# Substitutions in a minibinder against a bacterial DUF47 family protein

Target, a bacterial DUF47 family protein: MNAVKKTRQRIQDLFSRKPNRFIARLLQQSAIVVEGTQALIDYMDKPSKKNAALVRDYEKQADEVRRILIDELNRTFVTPIDREDLFGLSRAIDDIMDYAYSTTNEMDILNVAPNDYLRAMAVLLHNGAEEIHLAMERLEHHPNVADTHAVRVKAIENNMDVLYAEALAHLFDDPRSLKDVVNMLKLREIYRHMFHAVGSTDQAANYINDIVMKFY

Starting minibinder: MKTREEHFKEVAEVMQKIKDNENAEETLELIKVLIKAVKYLEEHEGEDEESKKIVKNVVELFKEVDEAERQ

Modelled complex:
């Protein structure tokens, strides 16, 4: 290890010896998102205002943790992990819940019932959220394992691409009435929210990879 | 009647705006207007030639939009 790497390593050691509070916040945030995406699965199984309110409550909780993280980052002069990567990761994790809540809210407003595509999409989203949370558990002490979870998130996003294309193909297959068109337009908007929610998991995976490569 | 004819015109105008619009936020609002207009037509009339034309044109529009977005 050359002198520059040894100096960088000593600086990183000083900041890494204590629990990293920003990683602790990300761990807390991602744990809430795992529970919130499970609540979305429960809503897709049994839609109700009560189950939608649970998704909303988890979205509020995740957003609260993110606001605390932002405030702590803004008060911190030096961050060994790239500040923009921490902001980006926290935003991507929060966007998962924002899209999950938007999905339930729009399904309620538009009076859209769950279907097999939406249930499958919710499972993919929850699996992605679990991999992100596992990555947060590993990031500080096992960064190569955290990166492996990020790779699994990217595989889940690829599965969502296929599912989304299949859902759209089914949606556009031979609509014949104005009723069919109304249903098509409603479902299209709901599918787009779920697609973007999984896209946010891919964004989180990219930030995890960047943190591992840059810092660890 | 007059109201129904105004909704057919609104559907055509909104669809053209969606086709020409590159702003995602404005496109979402236009889609909401489109849903309301088509729902009104669905609730106030059965199957006629103008309704069949709307079905064809909406399906074609959103196939094109979604294909462009996925590239």
């Amino acid at each position: 290890m050359n002198a520059v790497k040894k100096t960088r390593q000593r600086i990183q050691d000083l900041f890494s010896r204590k629990p990293n509070r920003f990683i602790a916040r990300l761990l807390q945030q991602s744990a809430i998102v795992v529970e919130g995406t499970q609540a979305l699965i429960d809503y897709m199984d049994k839609p109700s205002k009560k189950n939608a309110a649970l998704v909303r409550d988890y979205e509020k909780q995740a957003d609260e943790v993110r606001r605390i993280l932002i405030d702590e980052l803004n008060r911190t002069f030096v961050t060994p992990i790239d500040r923009e990567d921490l902001f980006g990761l926290s935003r991507a994790i929060d966007d998962i819940m924002d899209y999950a809540y938007s999905t339930t809210n729009e399904m309620d407003i538009l009076n859209v019932a769950p279907n097999d595509y939406l249930r499958a999409m919710a499972v993919l989203l929850h699996n992605g959220a679990e991999e992100i949370h596992l990555a947060m558990e590993r990031l500080e002490h096992h960064p190569n394992v955290a990166d492996t979870h990020a790779v699994r998130v990217k595989a889940i996003e690829n599965n969502m691409d296929v599912l989304y294309a299949e859902a759209l193909a089914h949606l556009f297959d031979d609509p014949r009435s104005l009723k069919d068109v109304v249903n098509m337009l409603k479902l299209r908007e709901i599918y787009r929210h779920m697609f973007h929610a999984v896209g946010s998991t891919d964004q989180a995976a990219n930030y995890i990879n960047d943190i591992v490569m840059k810092f660890y | 009647m007059k109201t129904r004819e105004e909704h057919f015109k609104e559907v055509a105008e909104v669809m053209q705006k969606i086709k020409d619009n590159e702003n995602a936020e404005e496109t979402l609002e236009l889609i909401k207007v489109l849903i309301k207009a088509v729902k009104y037509l669905e609730e106030h009339e059965g199957e006629d030639e103008e309704s069949k034309k709307i079905v064809k044109n909406v399906v074609e529009l959103f196939k094109e939009v979604d294909e462009a977005e996925r590239q």

All structures and effects described here come from computation, and none has been measured in an experiment.

## I35S and S51A

In the starting binder, which is the first template, I35 packs against the target's L185 and S51 against L178. Substituting serine and alanine, respectively, is predicted to impair binding severely. A51 keeps its contact, but S35 only grazes V182 and K186. Elsewhere, binder V58 loses L185 and V38 loses V181, while L28 and K32 reach the target around I109. The shifted fit may cover the hydrophobic surface less well.

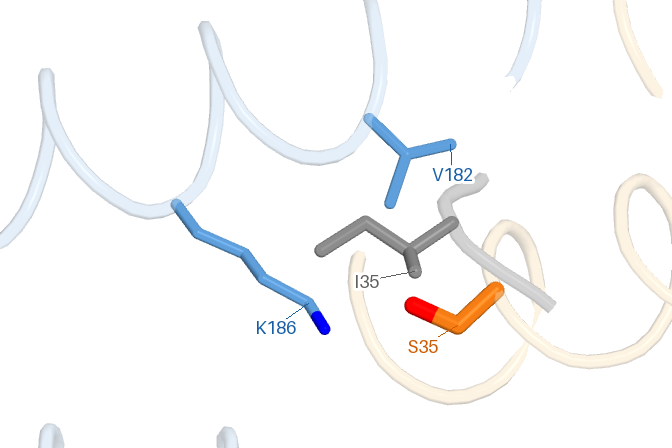
I35S beside target V182 and K186, with the old binder overlaid on the new pose (old side chain gray, new orange, target residues blue). Here and below, any dashes link polar atoms that lie close in one sampled model; some don't hold up in repeat predictions, and the text doesn't count them.

## E47D, V55K and F62K

Binder E47 brushes the target's R176 and S177, V55 rests on P175 through L178 and on V181, and F62 contacts F172, L185 and R188. The mutant is far less likely to bind, by the model, and has no reliable pose. Burying two lysines against this largely nonpolar surface is probably costly.

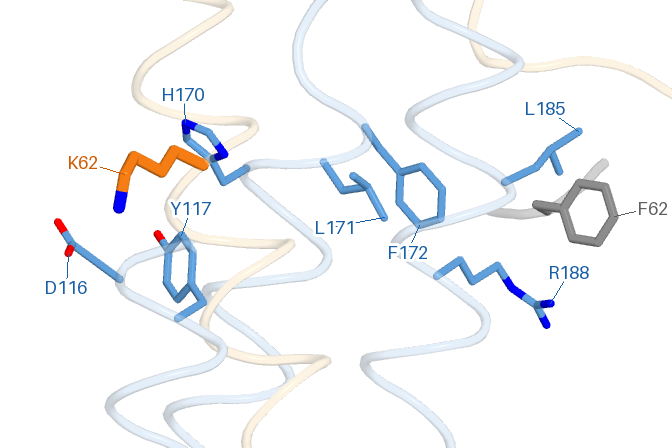
F62K near target F172, L185 and R188, overlaid on the template's pose.

## S51M and E69L

Binder S51 lies against the target's L178, and E69 forms a salt bridge with R192. These substitutions are predicted to destabilize the complex greatly, leaving its arrangement uncertain. Leucine cannot pair with arginine's charge, and methionine may crowd L178.

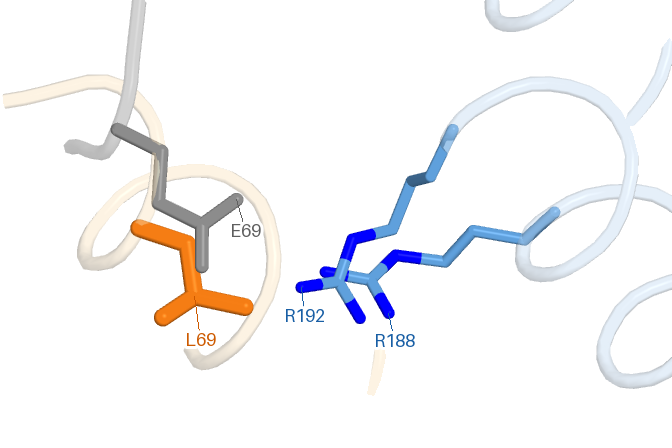
E69L with target R188 and R192.

## V58Y, K63V and E69Q

The template's V58 touches target V181 and L185, K63 lies on F172, and E69 pairs with R192. The modelled interaction gets much weaker, and no dependable pose emerges. Losing the charge pair could contribute, but the three effects cannot be separated.

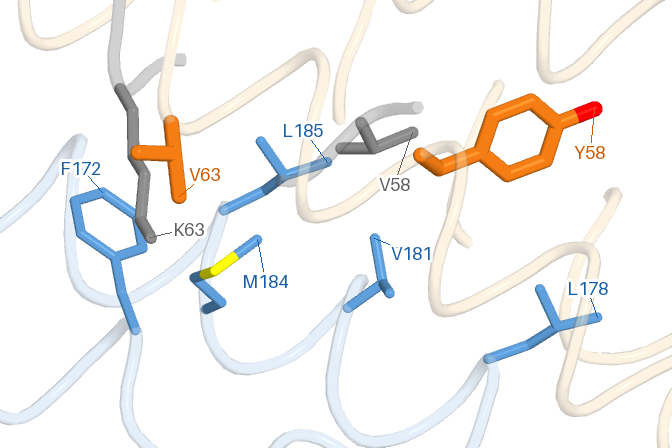
V58Y and K63V with target F172, V181 and L185.

## L41A, S51N and D66E

Binder L41 skims the target's L178, which S51 also contacts. D66 sits against L168 and F172 and forms a salt bridge with R188. The modelled interface deteriorates sharply, with no trustworthy placement. Glutamate keeps the charge but may overreach, while alanine could loosen the binder's own packing.

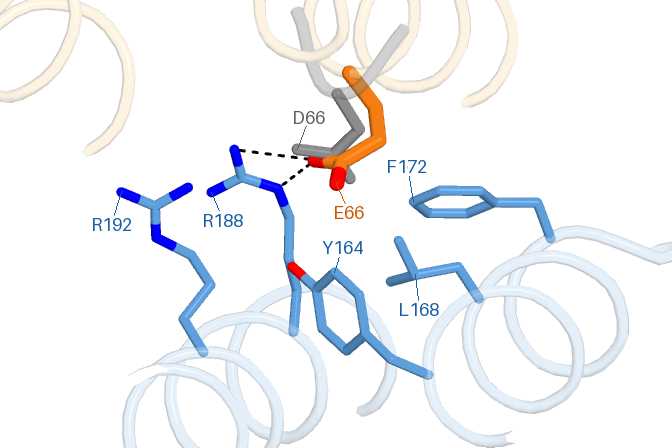
D66E among target L168, F172, R188 and R192.

## F8L and A12E

Neither F8 nor A12, in the binder's first helix, makes a lasting contact with the target. The pair is predicted to improve binding, and this mutant becomes the template. L8 and E12 also stay out of the interface, and binder R70 loosens its contact with A165. The contacts do not explain the gain, which might arise in the binder's own fold.

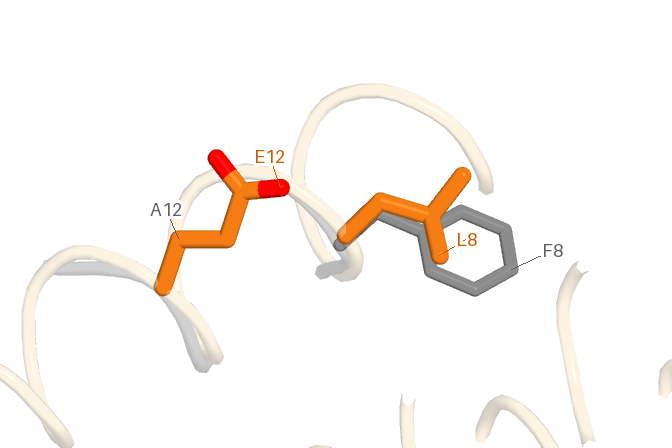
F8L and A12E, with no target residue close enough to draw.

## L28M, I54Y and R70Q

Binder L28 lightly touches the target's E189, I54 packs against L178, and R70 grazes D161, Y164 and A165. By the model, binding becomes much less likely, and the pose is unresolved. A tyrosine may be too bulky beside L178, though the other substitutions could matter too.

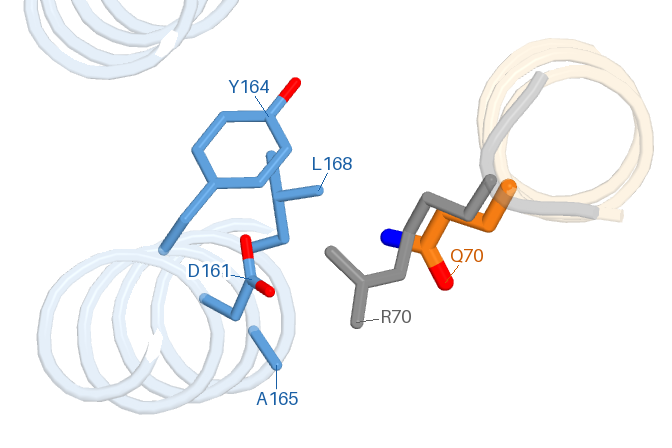
R70Q near target D161, Y164, A165 and L168.

## N23S and L41A

N23, in a binder loop, has no persistent target contact, and L41 just reaches the target's L178. A large destabilization of the complex is predicted, without a convincing pose. Such marginal contacts explain little, but both mutants containing L41A fare badly, so the leucine may support the helical bundle.

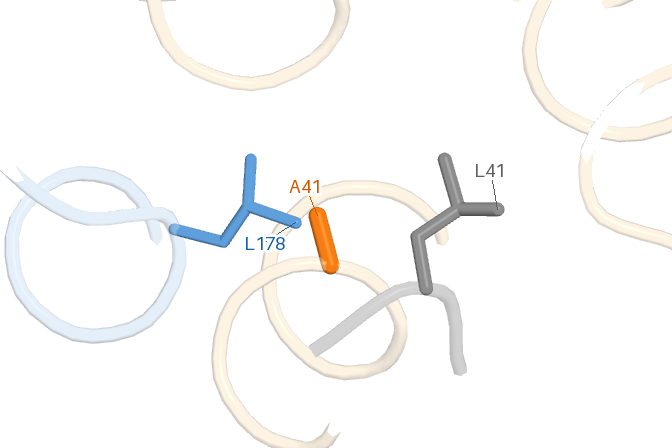
L41A near target L178, overlaid on the template's pose.

## I35V, E69Q and R70I

In the template, I35 contacts target L185 and K186, E69 pairs with R192, and R70 skims D161, Y164 and A165. The modelled interaction weakens greatly. V35 retains only L185, Q69 hydrogen-bonds to R192, and I70 brushes Y164 and L168. Trading a salt bridge for a neutral hydrogen bond plausibly accounts for part of the loss.

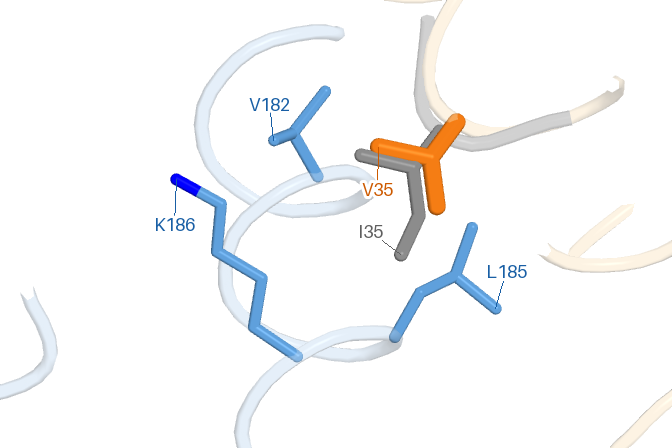
I35V with target V182, L185 and K186.

## V55L and D66W

Binder V55 nestles among target P175, S177, L178 and V181, while D66 touches L168 and F172 and pairs with R188. The substitutions are predicted to impair binding heavily, and the binder finds no clear placement. Both add bulk at close-fitting sites, and tryptophan also removes the charge facing R188.

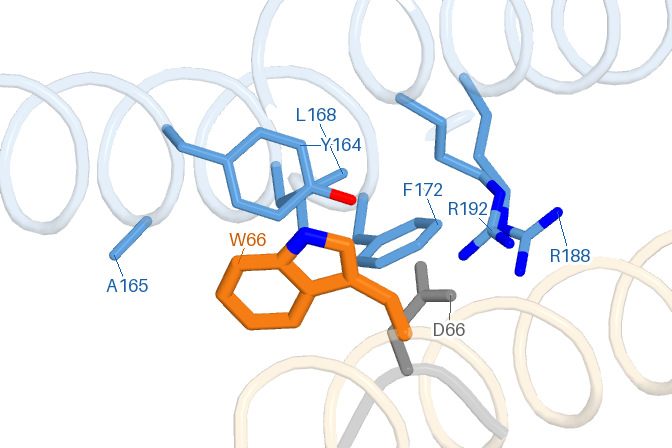
D66W near target L168, F172, R188 and R192, overlaid on the template's pose.

## L34A and E69V

The binder's L34 leans on target L185, and E69 makes its salt bridge to R192. Here the modelled interface deteriorates drastically, and the pose is unreliable. Giving up hydrophobic bulk and a charge pair together is a likely cause.

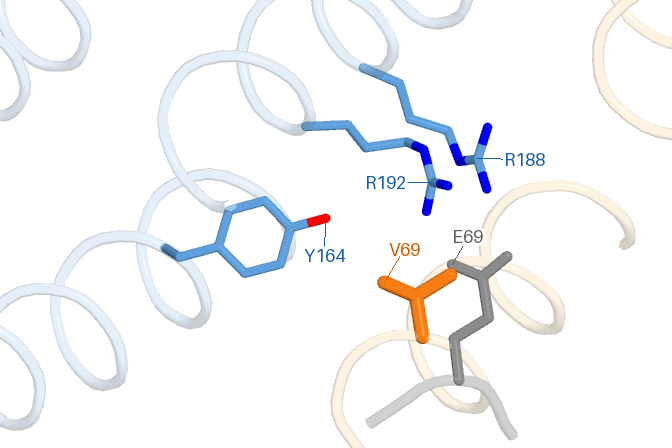
E69V near target Y164, R188 and R192, overlaid on the template's pose.

## V38L, V58W and F62L

Binder V38 contacts target L178, V181 and V182; V58 contacts V181 and L185; and F62 contacts F172, L185 and R188. This mutant is much less likely to bind, by the model, which cannot place it with confidence. All three side chains remain hydrophobic, suggesting that shape matters as well as chemistry.

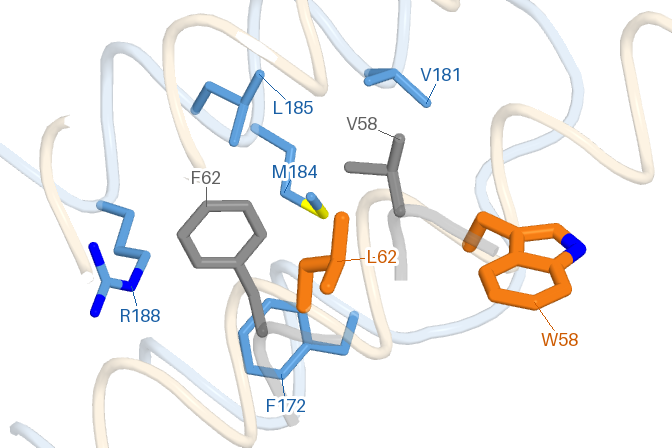
F62L and V58W near target F172, V181, M184 and L185, overlaid on the template's pose.

## K39D and K63R

The template's K39 only brushes target V182, and K63 rests on F172. The modelled interaction gets weaker. D39 now packs against V182, while R63 stays on F172 and hydrogen-bonds to its backbone. These added contacts do not explain the decline, although a carboxylate against valine may pay a price for shedding water.

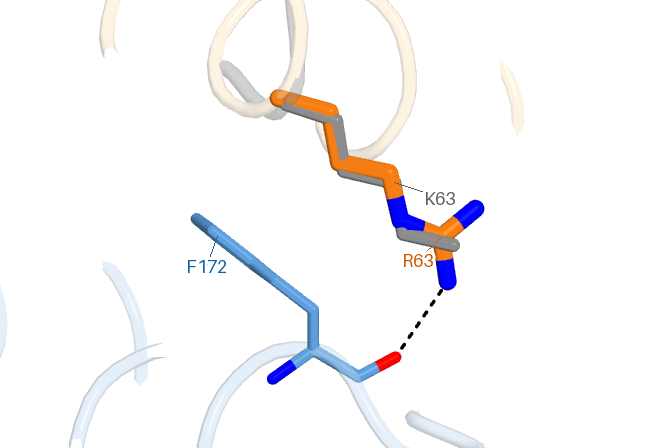
K63R with target F172.

## N23S, I35S and V58Y

Binder N23 has no stable target contact, I35 packs against target L185 and K186, and V58 against V181 and L185. Together the substitutions are predicted to stabilize the complex, and they pass into the template.

S23 and Y58 make no lasting target contact, and S35 grazes V182 and K186. Elsewhere, binder V11 gains L178, T27 gains E189 and L28 gains E106, while I31 loses E189, L34 loses L185 and E42 loses L178. The binder appears to reseat itself. Each substitution appeared earlier in a much poorer mutant, so the benefit probably depends on the combination or its background.

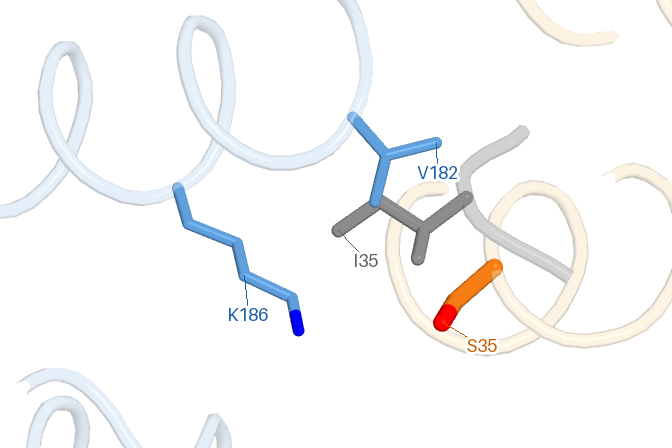
I35S beside target V182 and K186, with the old binder overlaid on the new pose.

## I31V and K63F

In the new template, I31 packs against target L185 and K186, and K63 against F172. Binding is predicted to be strongly impaired. F63 keeps the F172 contact, but V31 only skims L110, L185 and K186. The shorter side chain may leave a gap, though F63 could share the blame.

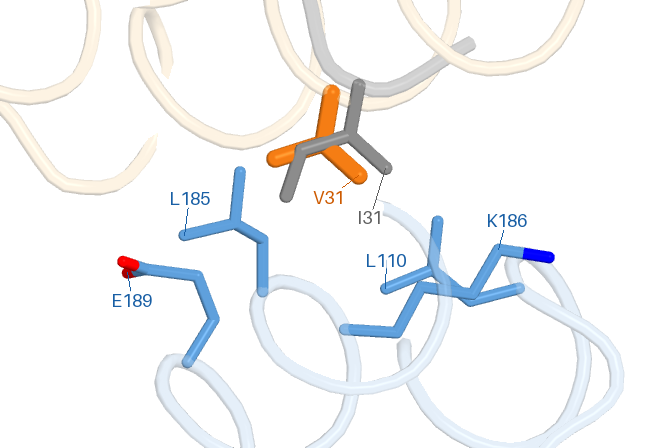
I31V among target L110, L185, K186 and E189.

## T27G, K32W and V38Y

Binder T27 touches target E189, K32 grazes I109 and L110, and V38 fits against L178, K179 and V182. The modelled interface deteriorates badly, with no well-defined pose. Glycine may weaken the helix, and the aromatic rings may not fit.

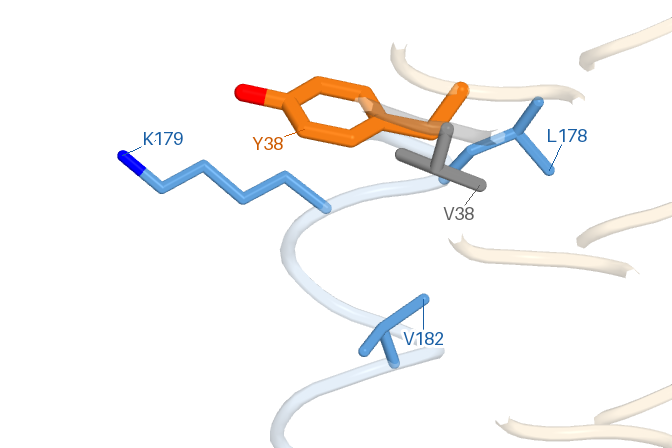
V38Y with target L178, K179 and V182.

## K63L and E69W

The binder's K63 lies on target F172, and E69 pairs with R192. The model makes this mutant far less likely to bind and gives it no credible pose. As in every mutant at position 69, the salt bridge is forfeited, which may contribute.

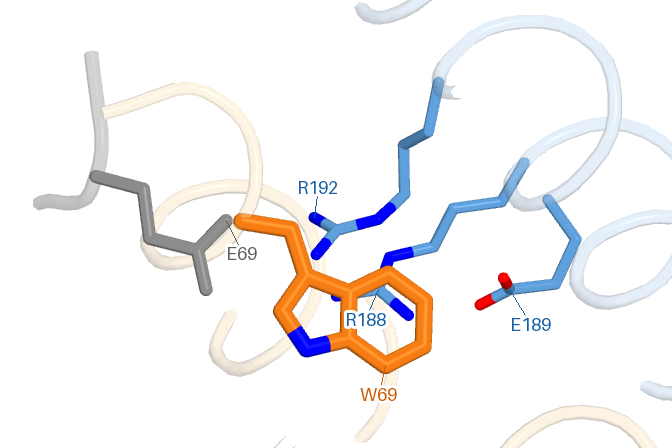
E69W near target R188, E189 and R192, overlaid on the template's pose.

## The resulting design

The best design carries F8L, A12E, N23S, I35S and V58Y. It is predicted to bind far better than the start, and its interface is modelled with confidence.

Final sequence: MKTREEHLKEVEEVMQKIKDNESAEETLELIKVLSKAVKYLEEHEGEDEESKKIVKNYVELFKEVDEAERQ

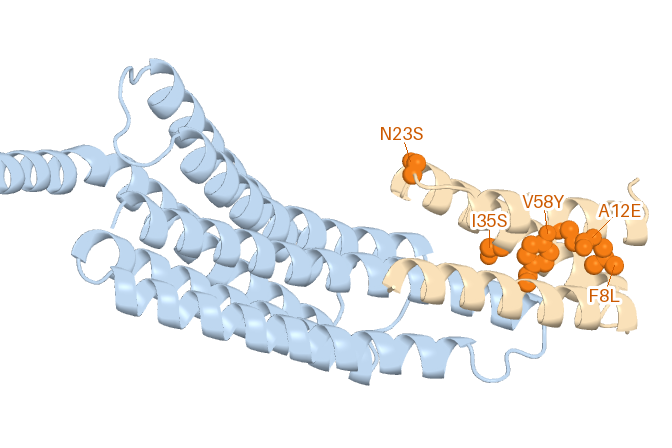
The whole final complex, with the target pale blue, the binder pale orange and side chains that differ from the start as orange spheres.

## What this target wants from a binder

The predictions favor closely fitted hydrophobic side chains along the target helix bearing L178, V181, V182 and L185. Binder V11, V38 and V55 surround L178 together with the small S51, L34 covers V182, and I18 and I31 meet L185. The aromatic F62 spans F172, M184, L185 and R188, with K63 also on F172. Leucine at binder position 28 extends the interface to E106, I109 and L110.

They also favor acids opposite the target's arginines: binder D66 pairs with R188 and R192, and E69 with R192. Every mutant altering either acid is predicted to bind much worse, although each carries other substitutions.

The modelled results argue against removing those charges, burying lysines at binder positions 55 and 62, enlarging 38, 51 or 55, and shortening 31, 34 or 41. No substitution was tested alone, so these preferences are inferences. Positions 35 and 58 show how much context can matter, as serine and tyrosine there appear in both poor mutants and the best design.